Side-chain changes in a nanobody against a bAvd-like domain-containing protein

A methionine on a helix of the target lay among the aromatic side chains of the starting nanobody, in a mostly helical site that mixed nonpolar and acidic residues. The target was a bAvd-like domain-containing protein from an unclassified Candidatus Hydrogenedentes organism, and the sequence used may be a single domain of it.

Target: MNTPEIKNSDVRELRALTAWMEFLAWLLPTTEKFPKKARLTLTNRIDNLALDVAMTLTEGQYSKAPRGHIREANLLLTQLRLLLRLSHTLAFLPHKQYEYASRKIDEVGRMLGAWGKAGEKAEG

Starting nanobody: QVQLVESGGGSVQPGGSLRLSCVVSGYDFKILFSGWFRQVPGKGLEWVSGIFSSNGRTYYADSVKGRFTISQDNAKNTVYLQMNSLKPEDTAMYYCAAFVLALDTGKVYEYWGKGTQVTVSS

In silico complex, binder last:
Amino acid sequence: MNTPEIKNSDVRELRALTAWMEFLAWLLPTTEKFPKKARLTLTNRIDNLALDVAMTLTEGQYSKAPRGHIREANLLLTQLRLLLRLSHTLAFLPHKQYEYASRKIDEVGRMLGAWGKAGEKAEG
Amino acid sequence: QVQLVESGGGSVQPGGSLRLSCVVSGYDFKILFSGWFRQVPGKGLEWVSGIFSSNGRTYYADSVKGRFTISQDNAKNTVYLQMNSLKPEDTAMYYCAAFVLALDTGKVYEYWGKGTQVTVSS
């Protein structure tokens, strides 16, 4: 074993961050292909929101009280869904890619919901 | 396979500075996100700082904000942590970690270094 033992009693927390990083590996190249006129505004905002989700999940994963991080991540996901819908409406994001992104965001959202319930029981 | 090797740890007096380096080596990879974590024996792992390779955006734990600076040299696949105004509370084993895209498979893997010790004492 080459790493320290990570004390995380909820495997779903680890899976959420890993799942999100895999989504980022797809998302960042995808938004890079948006028209140049959108890159300083829409692409930048989408990328920053998605990166902020990753950091919020990282902070939550190593926190003893992650409830605030979970709430913040959910707010960021909501904003990201809105911008991805706008990207689809503007025809920057084809329907197939929009559906893929929506499914991945929903998957992580479900992981956050499960994580929040486990934290309430552990704290309560 | 990708390997992370930290260096630059050591002993310093309170108020001193150290610069940690994390060299990422391997074949057909791209670093997506890398960062520093620390652990005091008997305590949990604490996230310290992170940086996204694509745009250089940086993040810091509140406990180190304003004192530590993370940076990267993508040409050398190296991530740095400049630690200023060190306090005894910063004493810990410091680990580099990265999320890495394997270009041959398209999958993302999480890699960790073995750590470098930082000791801040009189």

All structures and all changes in binding described here were computed, not measured. Residues were numbered sequentially along each chain rather than by an antibody scheme. Each variant carried swaps in the binder and was compared with the incumbent, the best design up to that point.

(1) The first variant changed leucine 32 to phenylalanine in CDR1 and arginine 57 to lysine in CDR2. Leu32 had rested on target Ala25, while Arg57 had packed and hydrogen-bonded with target Asn48 and formed a salt bridge with Asp52. Predicted binding was reduced. Phe32 only grazed target Met21, and Lys57 kept the salt bridge but lost Asn48. Either lost contact could have been responsible.

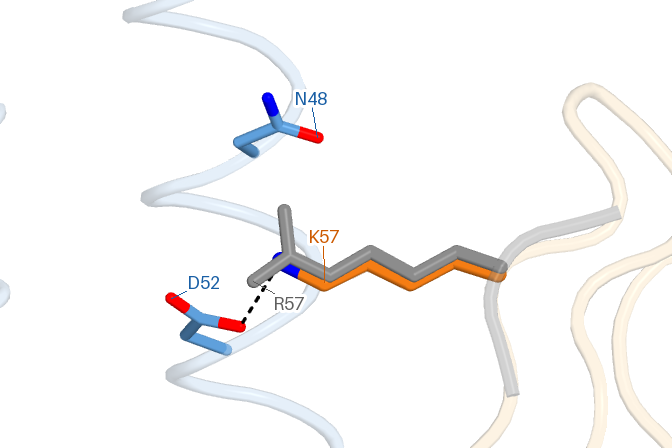
Arginine 57 to lysine near target Asn48 and Asp52, with the old side chain gray, the new one orange and target residues blue. These views use one predicted model apiece and draw its polar contacts as dashes; the discussion ignores those that don't recur across predictions.

(2) Changing arginine 57 to proline replaced the same partner of target Asn48 and Asp52. The variant ranked far lower, and no reliable pose emerged. Proline can supply neither the charge nor the side-chain hydrogen bonds, and it may also have strained the loop.

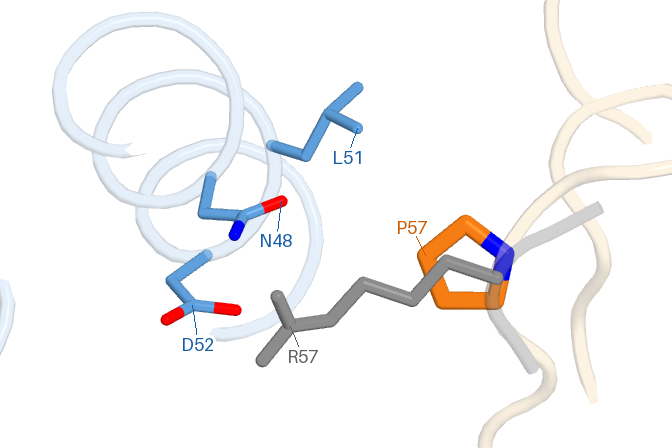
Arginine 57 to proline, with target Asn48, Leu51 and Asp52.

(3) In CDR3, leucine 101 to arginine altered a residue that only brushed target Ala25. Predicted binding was essentially unchanged, and the swap was not kept. Arg101 made the same faint contact, while binder Arg57 picked up packing on target Leu51. Position 101 was probably too peripheral for the charge to matter.

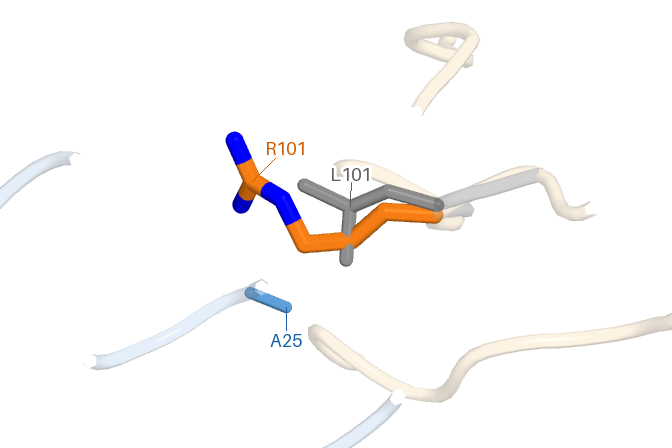
Leucine 101 to arginine, with target Ala25.

(4) Phenylalanine 99 to leucine replaced a CDR3 ring that lay against target Leu17, Thr18 and Met21. The result was a large predicted loss, with no dependable model of the complex. Leucine is also nonpolar, so the patch probably needed the size or flat face of a ring.

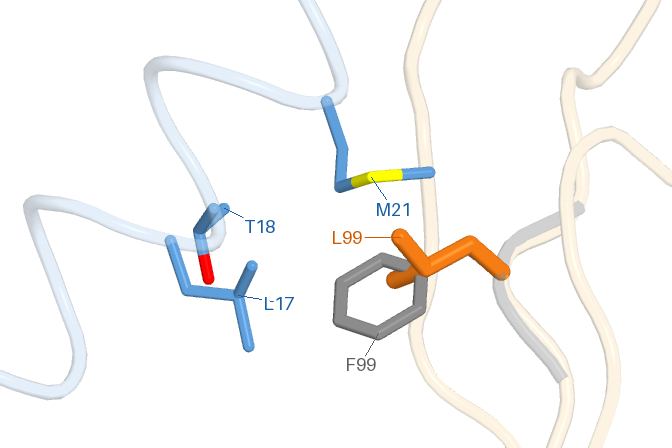
Phenylalanine 99 to leucine, laid onto the earlier pose, with target Leu17, Thr18 and Met21.

(5) Tyrosine 59 to leucine in CDR2 was paired with phenylalanine 99 to methionine. Tyr59 had hydrogen-bonded to target Asp52 and packed on Met55, and Phe99 had covered Leu17, Thr18 and Met21. The calculation strongly disfavored the pair and could not place the binder with confidence. Losing the ring at 99 may have sufficed, as in variant 4, but the Tyr59 hydroxyl was also gone.

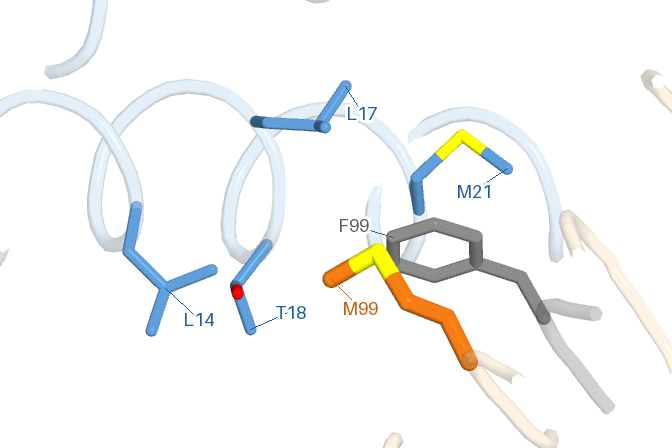
Phenylalanine 99 to methionine, with target Leu14, Leu17, Thr18 and Met21.

(6) This variant combined phenylalanine 33 to aspartate in CDR1 with glutamate 110 to threonine in CDR3. Phe33 had packed on target Met21 and Met55, whereas Glu110 had only skimmed Thr18 and Tyr62. It ranked far lower and gave no trustworthy pose. Burying a carboxylate between methionines was the likelier cause, although neither swap was tested alone.

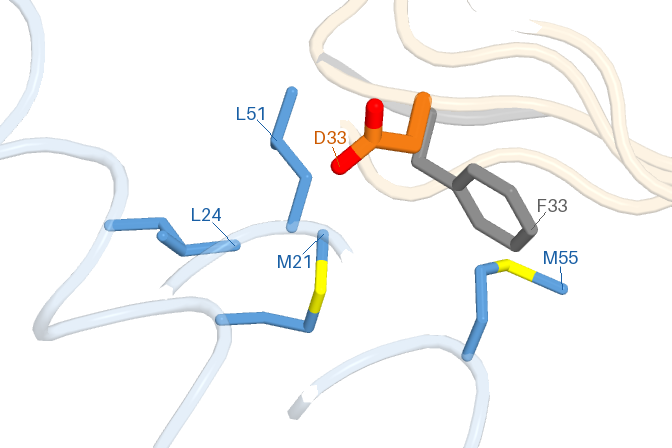
Phenylalanine 33 to aspartate, laid onto the earlier pose, with target Met21, Leu24, Leu51 and Met55.

(7) Phenylalanine 33 to glutamate came with tyrosine 59 to phenylalanine, altering the ring between the target methionines and the hydrogen-bond donor to target Asp52. Predicted binding was greatly reduced, and the pose was uncertain. An acid again faced a nonpolar surface, though the missing hydroxyl at 59 may have contributed.

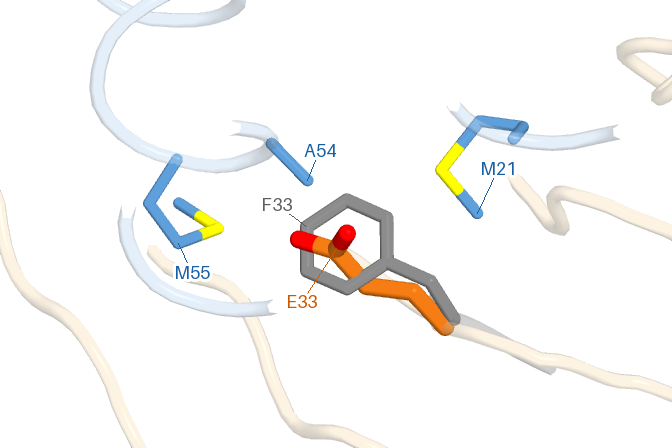
Phenylalanine 33 to glutamate, laid onto the earlier pose, with target Met21, Ala54 and Met55.

(8) Arginine 57 to asparagine put a short, neutral amide at the position that had engaged target Asn48 and Asp52. The swap was predicted to be harmful, and the complex could not be modelled reliably. Asparagine can hydrogen-bond, but it presumably lacked the reach and charge needed here.

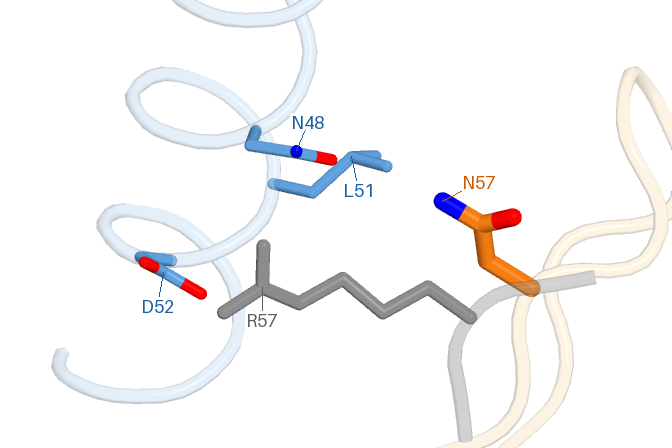
Arginine 57 to asparagine, with target Asn48, Leu51 and Asp52.

(9) In CDR2, phenylalanine 52 to tyrosine added a hydroxyl to a ring seated on target Leu51, Ala54 and Met55. A large predicted loss followed, with no credible pose. This nonpolar patch may have offered the hydroxyl no hydrogen-bonding partner.

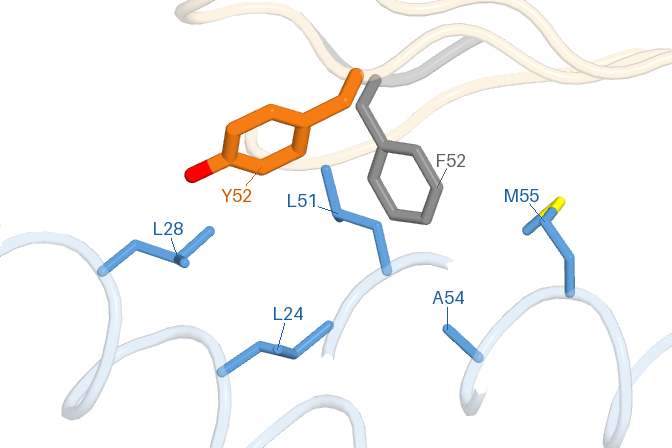
Phenylalanine 52 to tyrosine, with target Leu24, Leu28, Leu51, Ala54 and Met55.

(10) Leucine 101 to valine was combined with glutamate 110 to arginine. The old residues had made only marginal contact, Leu101 with target Ala25 and Glu110 with Thr18 and Tyr62. Predicted binding was improved, and the variant became the incumbent. Val101 still grazed Ala25, and Arg110 lightly touched target Leu14, Leu17, Gln61 and Tyr62. Binder Leu32, Phe52 and Arg57 gained packing on target Met21, Leu24 and Leu51, respectively. The binder may have seated more closely, but the faint contacts of the new residues did not show which swap helped.

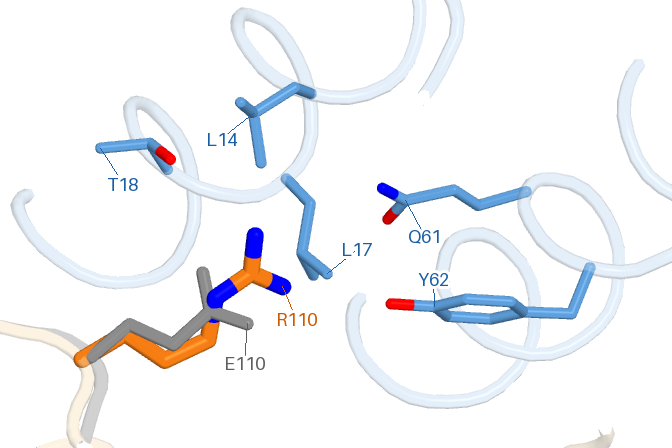
Glutamate 110 to arginine, with target Leu14, Leu17, Thr18, Gln61 and Tyr62.

(11) Phenylalanine 52 to tryptophan was made together with tyrosine 59 to leucine. Phe52 had packed on target Leu24, Leu51, Ala54 and Met55, and Tyr59 on Asp52 and Met55, with a hydrogen bond to Asp52. The variant ranked lower. The pose shifted, placing Trp52 on target Leu24, Ala25, Leu28 and Leu51, and Leu59 on Asn48 and Leu51. Framework contacts rearranged, and binder Arg57 no longer packed on Asn48. The new packing apparently did not offset both positions leaving Met55 and the loss of the hydrogen bond.

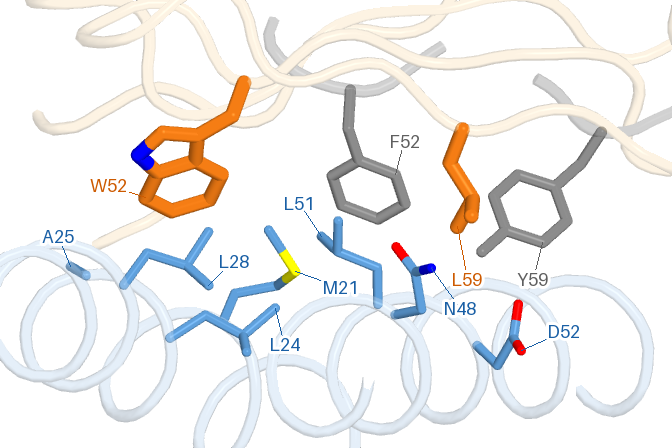
Phenylalanine 52 to tryptophan and tyrosine 59 to leucine, with target residues including Leu24, Leu28, Asn48, Leu51 and Asp52.

(12) Arginine 57 to valine and tyrosine 59 to lysine replaced the residues that held target Asp52 by a salt bridge and a hydrogen bond. The pair was strongly disfavored by the calculation. Val57 merely brushed target Met55, and Lys59 packed on it without pairing with Asp52. A positive charge nearby thus seemed no substitute for correctly placed partners.

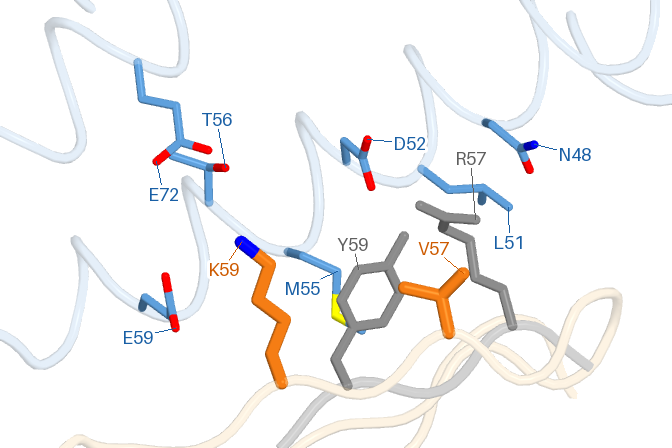
Arginine 57 to valine and tyrosine 59 to lysine, with target residues including Asn48, Leu51, Asp52 and Met55.

(13) In CDR3, phenylalanine 99 to tryptophan accompanied alanine 102 to serine. Phe99 had packed on target Leu17 and Met21 in the incumbent, and Ala102 had made no persistent contact. The outcome was a predicted gain, and both swaps were carried forward. Trp99 spread across target Leu14, Leu17, Thr18 and Met21, although binder Phe52 lost target Leu24. Ser102 stayed clear of the target, so the larger ring was the probable cause, though it was not tested alone.

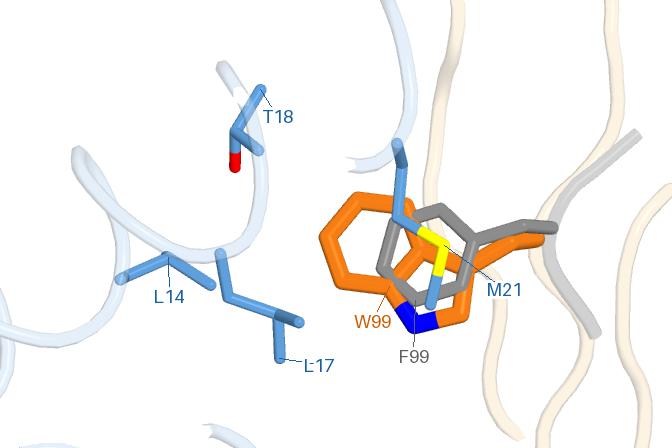
Phenylalanine 99 to tryptophan, with target Leu14, Leu17, Thr18 and Met21.

(14) Serine 54 to threonine and arginine 57 to leucine both fell in CDR2. Ser54 had grazed target Leu28, while Arg57 had packed on Asn48 and Leu51 and paired with Asp52. Predicted binding was sharply reduced. Thr54 packed on Leu28, but Leu57 made only slight contact with Leu51 and Asp52. Binder Phe52 also lost target Met55, and Trp99 lost Thr18. Removing the arginine probably outweighed the added packing.

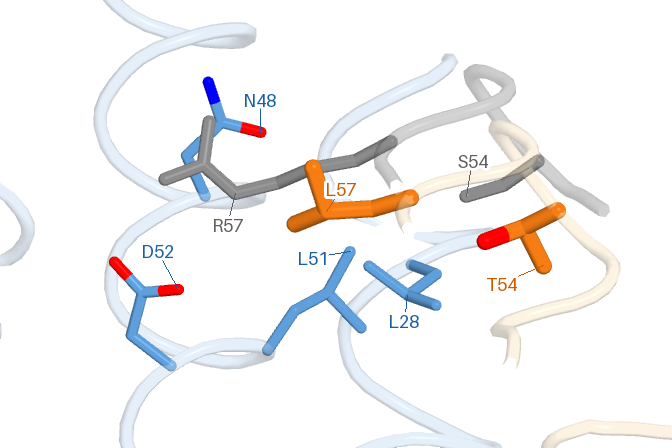
Serine 54 to threonine and arginine 57 to leucine, with target Leu28, Asn48, Leu51 and Asp52.

(15) Phenylalanine 33 to tyrosine added a hydroxyl to the ring that lay against target Met21 and Met55. The variant ranked higher and became the incumbent. Tyr33 packed on Met55 but no longer on Met21, and it showed no new hydrogen bond, so the contacts did not explain the predicted gain.

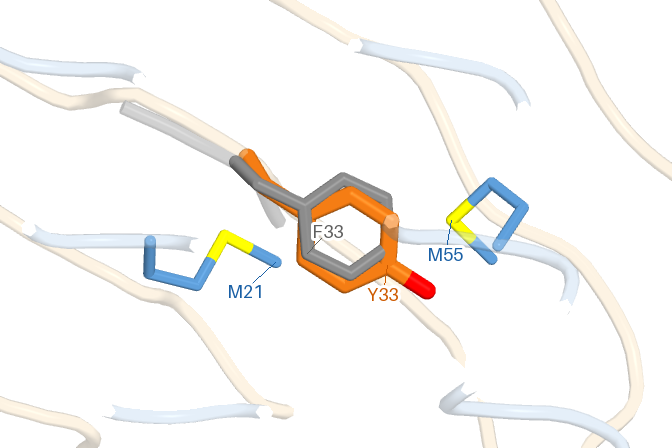
Phenylalanine 33 to tyrosine, with target Met21 and Met55.

(16) Phenylalanine 52 to valine was paired with arginine 110 to lysine. Phe52 had covered target Leu51, Ala54 and Met55, and Arg110 by then hydrogen-bonded to target Tyr62. The pair was predicted to be very harmful. Val52 retained only Leu51, and Lys110 lost Tyr62 and just reached target Glu13. Binder Tyr33 gained target Ala54, but Arg57 lost its packing on Asn48 and Leu51, and Tyr59 on Leu51. Valine probably underfilled the patch, and the lost hydrogen bond may have added to the cost.

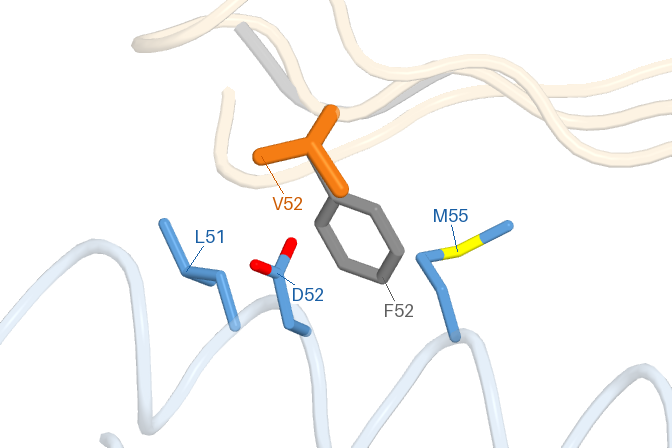
Phenylalanine 52 to valine, with the old binder laid onto the new pose, beside target Leu51, Asp52 and Met55.

(17) Valine 108 to tyrosine enlarged a CDR3 residue that sat on target Met21 and Glu22. The variant ranked far lower. Tyr108 kept those contacts and added target Thr18, but binder Trp99 lost Leu17 and Thr18. The new ring appeared to crowd the tryptophan away from the helix.

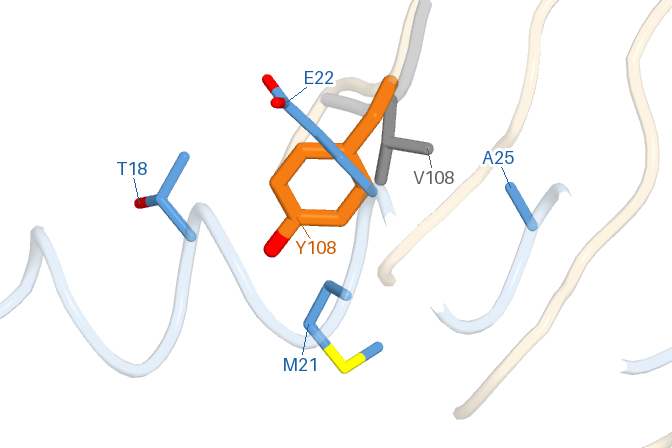
Valine 108 to tyrosine, with target Thr18, Met21, Glu22 and Ala25.

(18) Phenylalanine 52 to lysine and arginine 57 to lysine replaced the ring on target Leu51, Ala54 and Met55 and the salt-bridge partner of Asp52. There was a large predicted loss, and no reliable pose was found. Lys57 had still paired with Asp52 in variant 1, so a charge on the nonpolar patch at 52 was probably the greater problem.

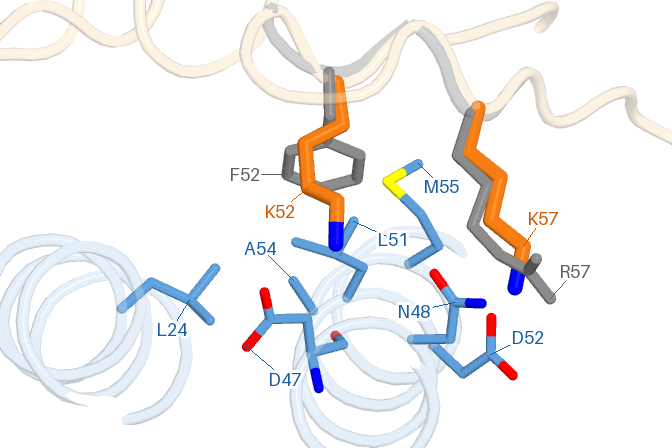
Phenylalanine 52 to lysine and arginine 57 to lysine, laid onto the earlier pose, with target residues including Asn48, Leu51, Asp52, Ala54 and Met55.

Variant 15 was the best design overall. It carried Tyr33, Trp99, Val101, Ser102 and Arg110, had a confidently modelled interface, and ranked far higher than the starting nanobody in predicted binding.

Final nanobody: QVQLVESGGGSVQPGGSLRLSCVVSGYDFKILYSGWFRQVPGKGLEWVSGIFSSNGRTYYADSVKGRFTISQDNAKNTVYLQMNSLKPEDTAMYYCAAWVVSLDTGKVYRYWGKGTQVTVSS

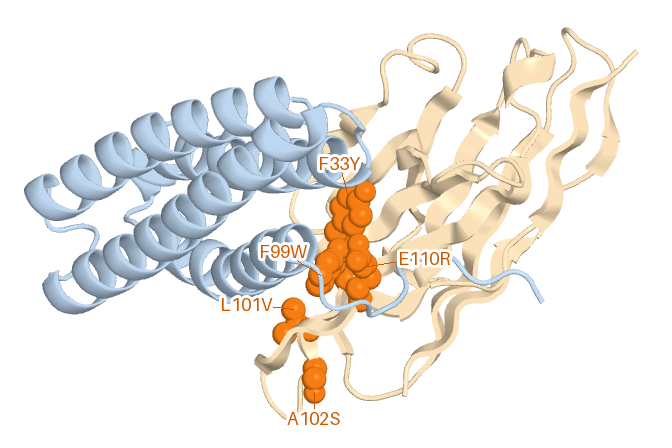
The final complex, with the target pale blue, the binder pale orange and side chains that differ from the start as orange spheres.

The predictions favored a binder that covered the target's nonpolar helical surface with well-fitted rings. These were tyrosine at 33 against target Met55, phenylalanine at 52 on Leu51, Ala54 and Met55, and an aromatic at 99, probably best as tryptophan, on Leu17, Thr18 and Met21. Target Asp52 was best served by binder Arg57 and Tyr59 together, and every variant that replaced either ranked lower. The favored design also kept a compact valine at 108 and placed Arg110 against target Tyr62, while position 101 appeared tolerant. Framework Phe37, Leu45, Trp47, Tyr95 and Trp112 contacted target Pro4, Ile6, Met55, Thr58, Glu59 and Tyr62, but were never varied.

The calculation disfavored variants with an acid at 33, a non-aromatic residue at 99, a bulky ring at 108, or any tested replacement at 52, although many of these swaps were seen only in pairs. Similar chemistry did not ensure a similar result: the same added hydroxyl was predicted to be helpful at 33 and very harmful at 52.